Researcher: The target is a bacterial Immunity protein 45 domain-containing protein, possibly just one domain of it: MAKKFKEFNEDLERGLILRCKGQQPYEEYVDFMIVEQQEEQRKYGLMVISGYKAGLMYVSFPKEAISLKGFDLSYEWVKLNWSNWGYVDCALDDVYIIERLAPKSFDDF

The starting design is a 70-residue minibinder: MTEEEREALEDRAYMAKQILFFELGEEVVPDVSEVSDEDFRELVRRYSARFSEAVRKVFQQVIDLMDRAQ

Predicted complex (target, then binder):
Amino acid sequence: MAKKFKEFNEDLERGLILRCKGQQPYEEYVDFMIVEQQEEQRKYGLMVISGYKAGLMYVSFPKEAISLKGFDLSYEWVKLNWSNWGYVDCALDDVYIIERLAPKSFDDF
Amino acid sequence: MTEEEREALEDRAYMAKQILFFELGEEVVPDVSEVSDEDFRELVRRYSARFSEAVRKVFQQVIDLMDRAQ
């Protein structure tokens, strides 16, 4: 259910995952969750959710990244600004969107 | 400079300091909010060998913006 970022064409809800192919060997992906903060100046950002650095904020986006609706991260802003504000080691063409983690039943553990 | 220009610079500088923290860790950068622009410049110079070329380019772009604002 991964979809290329360039094909998504919708504003990005909190909790969506951006999977970024690294410049490292074939298996290296870095997953970021879109997170929301209480600060209007930096309402949306990317938090690493994979690997050793999981749980750390990578960057906080400026208020201009808020969609015109006043909520959700603007797809168009991210598309235009990824080269300056996104994961530096990953071009936009190598970014995929994964829907947030689905709840699992207790029986799956 | 205008208020918009000041806010844009502050946003870019904060982002660059977040990336610096991400790259160097809390042992070097314990608190992003406490990193002055002067501290940022020095840390980028001191630890330059640890960064990828793409990361160095972003840091240099931000340093250039900071220098123009003086």

Where do they meet?

Modeller: The binder's first helix lies across target strand residues Tyr58, Val59 and Ser60, with Gln41, Arg42 and Lys63 toward one end, Val48 and Lys53 toward the other, and Trp85 alongside. Its third helix covers target Val88, and the preceding loop reaches target Asp89. All structures and binding effects here are computed estimates, untested by experiment. Each step mutates the reference, meaning the best design so far.

Researcher: What happens with Gln18Glu in the binder's first helix and Ala54Gly in its third?

Modeller: The design is predicted to bind more tightly and becomes the reference. Like the glutamine, Glu18 rests against target Val59 and Ser60 and hydrogen-bonds to Ser60, including its backbone. Gly54 only grazes target Val88, which the alanine lay against, and Asp89. A carboxylate may accept those hydrogen bonds better, but neither mutation is tested alone.

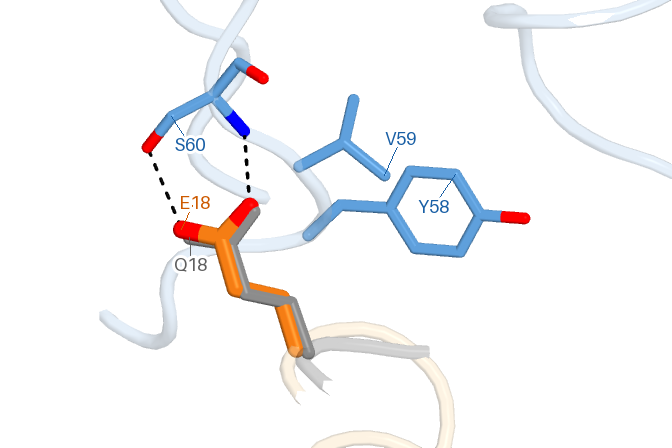
Gln18Glu beside target Tyr58, Val59 and Ser60, with the old side chain gray, the new one orange and target residues blue. Only one of the repeated predictions is pictured each time, with dashes for its possible hydrogen bonds; some don't hold up in repeat predictions, and the text doesn't count them.

Researcher: And Glu7Phe with Glu10Tyr, early in the first helix?

Modeller: Computed binding goes down sharply. Glu7 forms a salt bridge with target Lys63, whereas Phe7 finds no lasting partner. Tyr10 merely brushes target Arg42, as the glutamate does, and binder Asp11 loses its hydrogen bond to target Gln41. The rings seem to give up polar contacts for nothing in return.

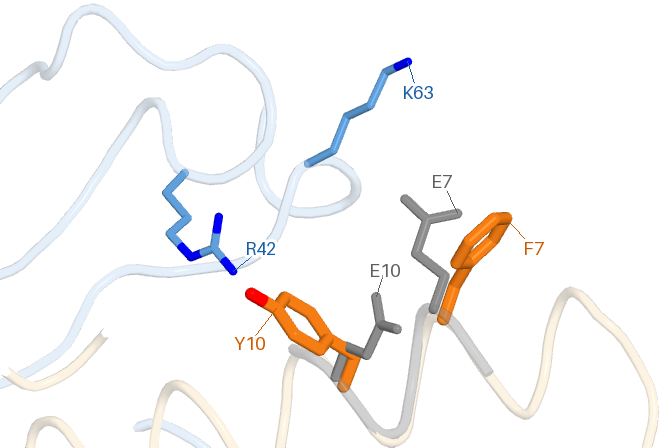
Glu7Phe and Glu10Tyr with target Arg42 and Lys63.

Researcher: How about Glu18Gly and Glu23Asn in the same helix?

Modeller: That variant is far inferior by the score, and cannot be placed reliably on the target. In the reference, Glu18 bonds to target Ser60, while Glu23 only skims target Lys53. Glycine removes the bonding side chain and can destabilize a helix, making it the likelier cause, though the pair leaves that open.

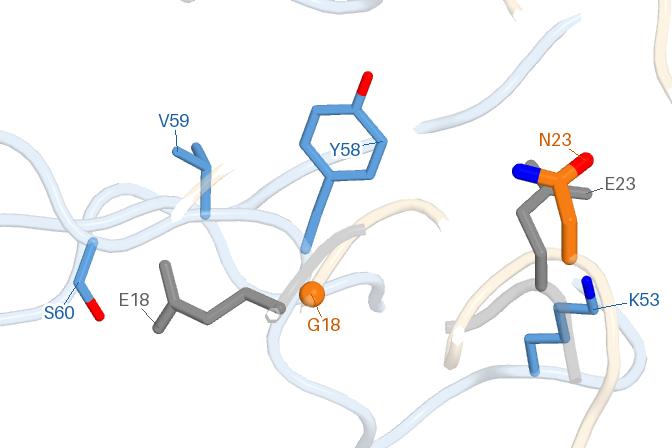
Glu18Gly and Glu23Asn with target Lys53, Tyr58, Val59 and Ser60.

Researcher: What do Glu7Asp and Asp11Asn do together?

Modeller: They give a design predicted to bind much more weakly. Asp7 keeps its charge but loses the bridge to target Lys63, presumably for lack of reach. Asn11 leaves target Gln41 and Pro62 to lean on Trp85. A new hydrogen bond from binder Arg12 to the target's Asn84 backbone evidently does not compensate.

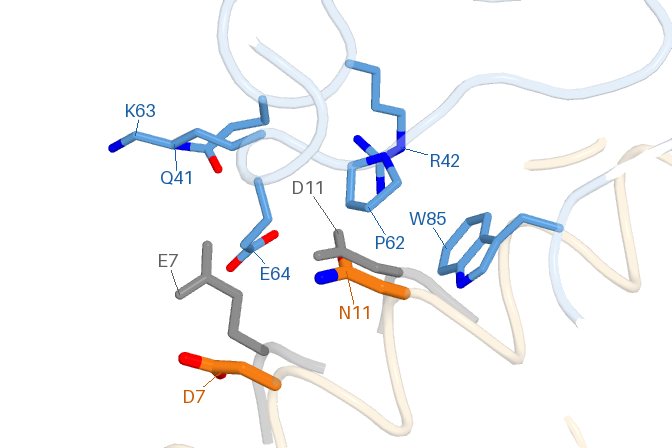
Glu7Asp and Asp11Asn with target Gln41, Arg42, Pro62, Lys63, Glu64 and Trp85.

Researcher: And Asp11Asn by itself?

Modeller: Computed binding again goes down steeply. Asp11 sits near the like charge of target Glu64, so a neutral amide might look attractive. However, Asn11 loses the hydrogen bond to target Gln41 while touching Pro62 and Trp85, and binder Glu7 now lies near Glu64. I infer that the aspartate's bond is worth more than relief from that repulsion.

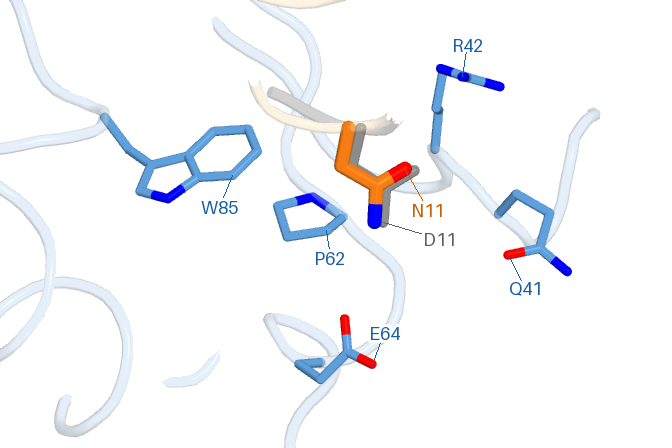
Asp11Asn with target Gln41, Arg42, Pro62, Glu64 and Trp85.

Researcher: What about Phe22Met in the first helix with Gly54Leu in the third?

Modeller: The result is much inferior by the score, with no trustworthy bound arrangement. Phe22 nestles among target Val48, Lys53, Leu56 and Tyr58, with a backbone hydrogen bond to Lys53. Flexible methionine may fill that space less well than a flat ring, or leucine may crowd target Val88 and Asp89 where glycine just fits.

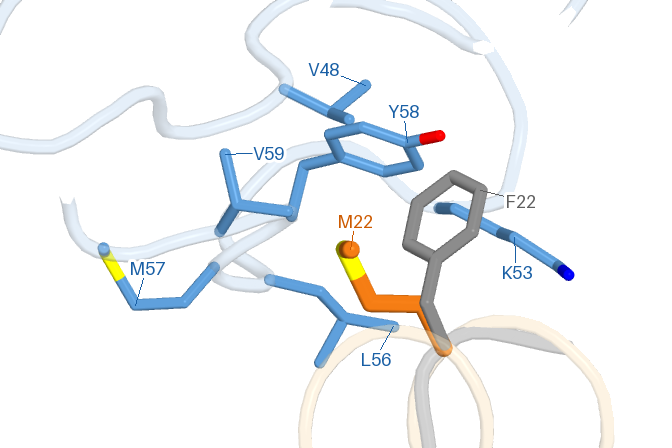
Phe22Met, laid onto the earlier design's pose, with target Val48, Lys53, Leu56, Met57, Tyr58 and Val59.

Researcher: How do Glu18Ile and Ile19Leu, neighbors in the first helix, fare?

Modeller: The variant is predicted to bind far more weakly, and its position on the target is uncertain. Isoleucine's side chain cannot replace Glu18's hydrogen bonds to target Ser60, and leucine changes the shape that Ile19 presents to target Tyr58 and Val59. As with Gly18, losing the polar group is a plausible cause, but is not isolated.

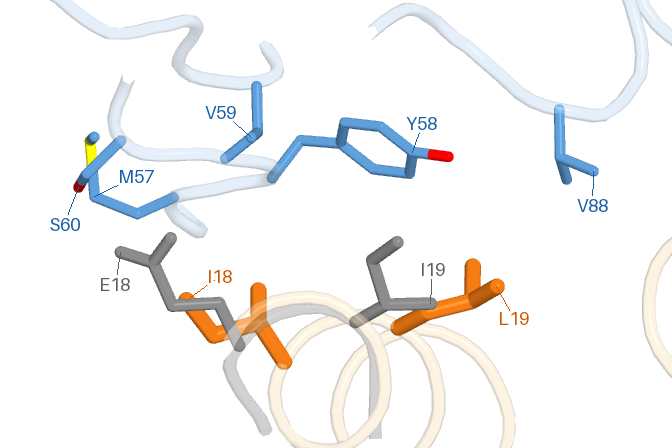
Glu18Ile and Ile19Leu with target Met57, Tyr58, Val59, Ser60 and Val88.

Researcher: What does Val55Thr do in the third helix?

Modeller: Computed binding goes up, and this becomes the reference. Val55 sits against target Val88, while the similarly shaped but more polar threonine makes only glancing contact. The contacts do not explain the gain, though they suggest this position need not be hydrophobic.

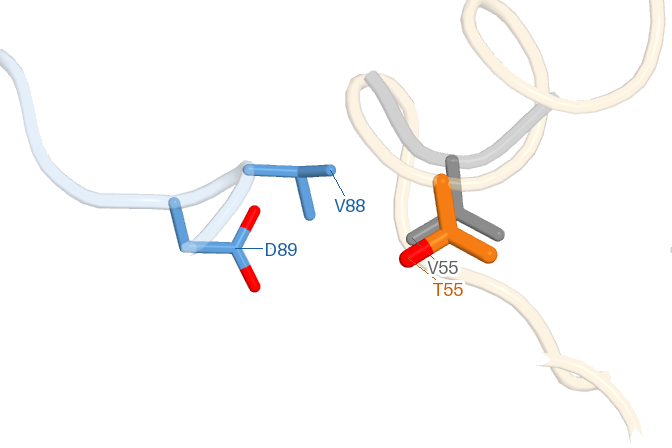
Val55Thr with target Val88 and Asp89.

Researcher: And Glu7Pro, back in the first helix?

Modeller: It is inferior by the score. The salt bridge to target Lys63 disappears, and proline makes no persistent contact instead. Proline can also disturb a helix, but the lost bridge is common to Phe7, Asp7 and Pro7, which suggests glutamate's charge and length both matter.

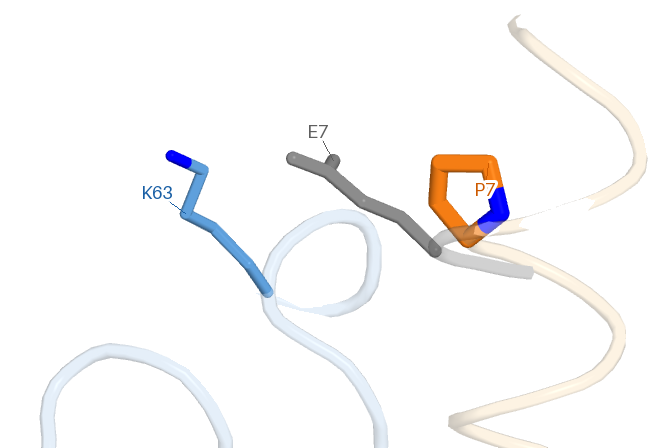
Glu7Pro with target Lys63.

Researcher: What comes of Tyr14Phe with Ile19Lys, both in the first helix?

Modeller: This design is predicted to bind more tightly and takes over as the reference. Phe14 lies against target Arg42 as the tyrosine did, so the hydroxyl looks dispensable. Lys19 keeps isoleucine's contacts with target Tyr58 and Val59 and adds a hydrogen bond to the Gly86 backbone, although binder Met15 loses touch with Val59. Lysine's nonpolar stem and charged tip seem to suit this spot, but the gain belongs to the pair.

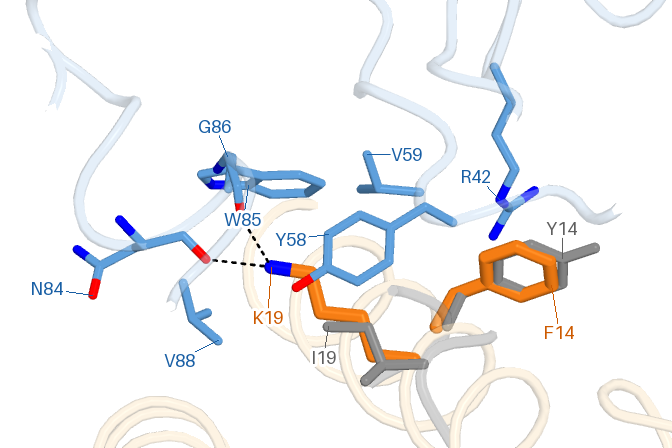
Tyr14Phe and Ile19Lys with target Arg42, Tyr58, Val59, Asn84, Trp85, Gly86 and Val88.

Researcher: How about Asp11Asn with its neighbor Arg12Leu?

Modeller: Computed binding goes down a long way, and no dependable complex emerges. The mutations replace both Asp11, which bonds to target Gln41, and Arg12, which rests on target Trp85. Given its earlier result alone, Asn11 could account for much of the loss.

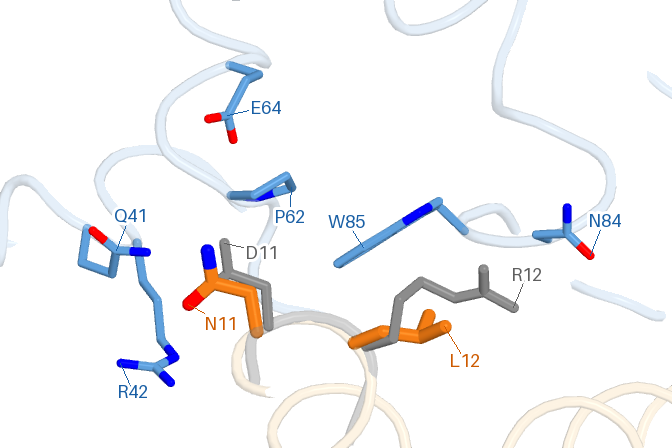
Asp11Asn and Arg12Leu, laid onto the earlier design's pose, with target Gln41, Arg42, Pro62, Glu64, Asn84 and Trp85.

Researcher: And Arg12Leu with Val35Leu, in a binder loop?

Modeller: They are about level by the score, so the reference stays. Leu12 lies on target Trp85 as arginine does, suggesting that this contact needs nonpolar surface more than charge. Neither residue at position 35 engages the target. Binder Asp11 and Met15 gain contacts with target Trp85 and Asn84 respectively, without evident benefit.

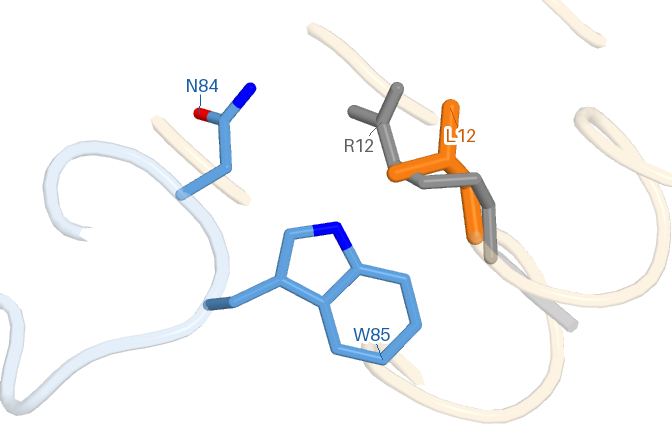
Arg12Leu with target Asn84 and Trp85.

Researcher: What happens with Asp11Asn and Met15Gly, a helical turn apart?

Modeller: The design is predicted to bind more weakly. Asn11 keeps target Pro62 but loses the Gln41 bond. Met15 covers part of target Trp85, whereas glycine scarcely reaches it or Val59. Binder Arg12 gains contact with target Asn84, and Lys19 bonds to the Trp85 backbone. The contacts do not explain why this loss is milder than in other Asn11 variants.

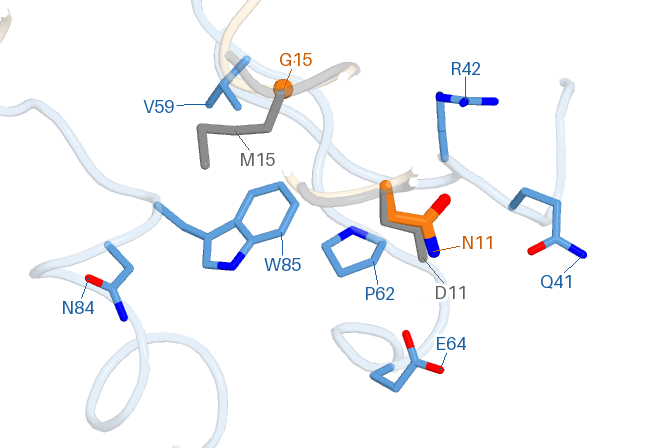
Asp11Asn and Met15Gly with target Gln41, Arg42, Val59, Pro62, Glu64, Asn84 and Trp85.

Researcher: And Asp11Asn with Gln61Lys in the third helix?

Modeller: That pair is far inferior by the score. Lys61 hydrogen-bonds to target Asn84, which the glutamine only brushes. Binder Arg12 also meets Asn84, and Lys19 bonds to the target's Trp85 backbone. Yet Asn11, lying against target Pro62 and Trp85, lacks the Gln41 bond, and the additions apparently cannot replace it.

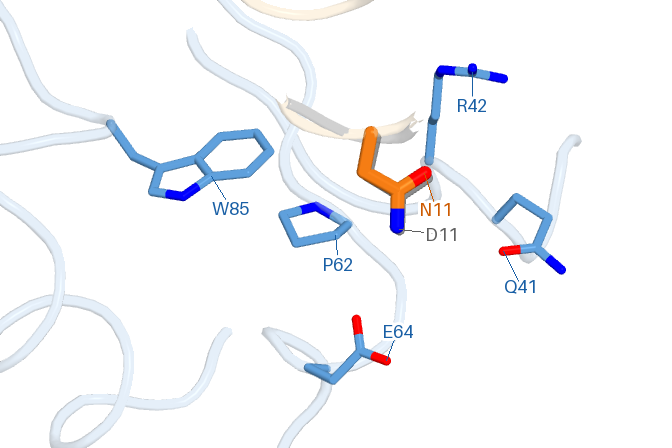
Asp11Asn with target Gln41, Arg42, Pro62, Glu64 and Trp85.

Researcher: What does Asp11Asn do alone on the present reference?

Modeller: Computed binding goes down heavily. Asn11 again touches target Pro62 and Trp85 without bonding to Gln41, while Lys19 gains the Trp85 backbone bond. The same result on two references makes a strong case for aspartate, whose charged oxygens are probably better acceptors for Gln41.

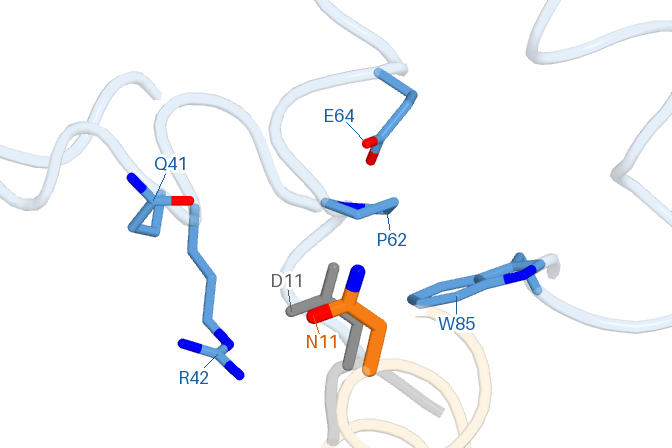
Asp11Asn with target Gln41, Arg42, Pro62, Glu64 and Trp85.

Researcher: How does Arg12Leu fare with Val58Phe in the binder's third helix?

Modeller: The variant is predicted to bind much more weakly. Phe58 keeps valine's contact with target Val88 and extends to Asn84. Leu12 is off target Trp85, just skimming Asn84, and binder Asp11 shifts from target Pro62 to Trp85. Since Leu12 is tolerated alongside Leu35, I suspect the bulky ring displaces the first helix, though it is never tested alone.

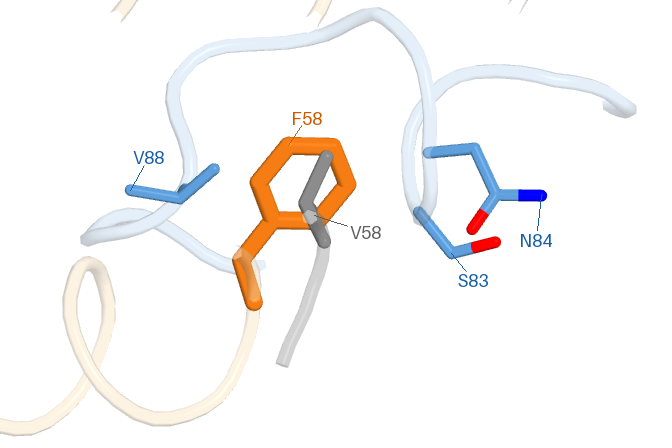
Val58Phe with target Ser83, Asn84 and Val88.

Researcher: What about Ser33Ala in a binder loop and Asp39Glu in the second helix?

Modeller: Computed binding is essentially unchanged, and the reference stands. Neither position holds a contact with the target before or after. Binder Lys19 picks up the bond to the target's Trp85 backbone, with no apparent advantage.

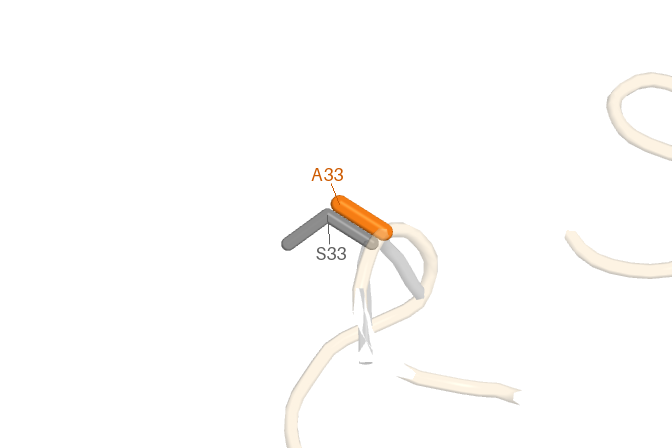
Ser33Ala, with no target residue close enough to be drawn.

Researcher: Which design comes out best overall?

Modeller: The one carrying Tyr14Phe, Gln18Glu, Ile19Lys, Ala54Gly and Val55Thr. It is predicted to bind far more tightly than the start, with a confidently modelled interface. Its sequence is: MTEEEREALEDRAFMAKEKLFFELGEEVVPDVSEVSDEDFRELVRRYSARFSEGTRKVFQQVIDLMDRAQ

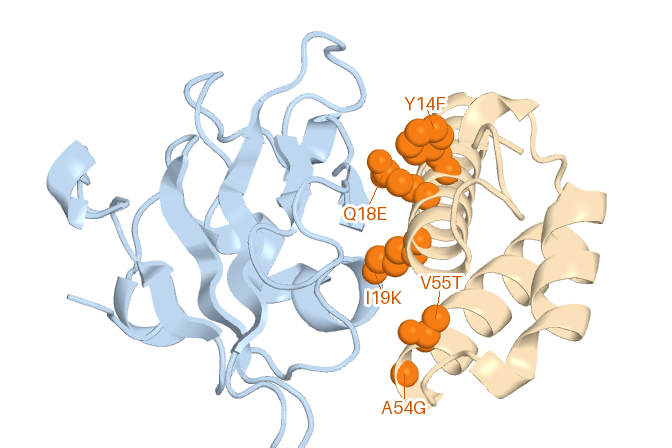
The final complex, with the target pale blue, the binder pale orange and side chains that differ from the start as orange spheres.

Researcher: So what does this target want from a binder?

Modeller: The predictions favor a first helix with well-placed acids: Glu7 reaching target Lys63 and Gln41, Asp11 bonding to Gln41, and Glu18 bonding to Ser60. Single mutations support positions 7 and 11, while the evidence for 18 comes from pairs.

Around those, they favor aromatic Phe14 against target Arg42, side chains with nonpolar length at 12 and 15 against Trp85, Lys19 crossing Tyr58 and Val59 to the Gly86 backbone, and Phe22 among Val48, Lys53, Leu56 and Tyr58. Elsewhere, binder Ser52 bonds to target Asp89, and modest side chains, Gly54, Thr55 and Val58, suit the surface around target Val88.

The predictions argue against asparagine at 11, shortening or neutralizing Glu7 and, less certainly, removing the polar group at 18, replacing the ring at 22 or adding bulk at 54 and 58. Extra contacts around target Asn84 and Trp85 appear to be no substitute for the polar anchors.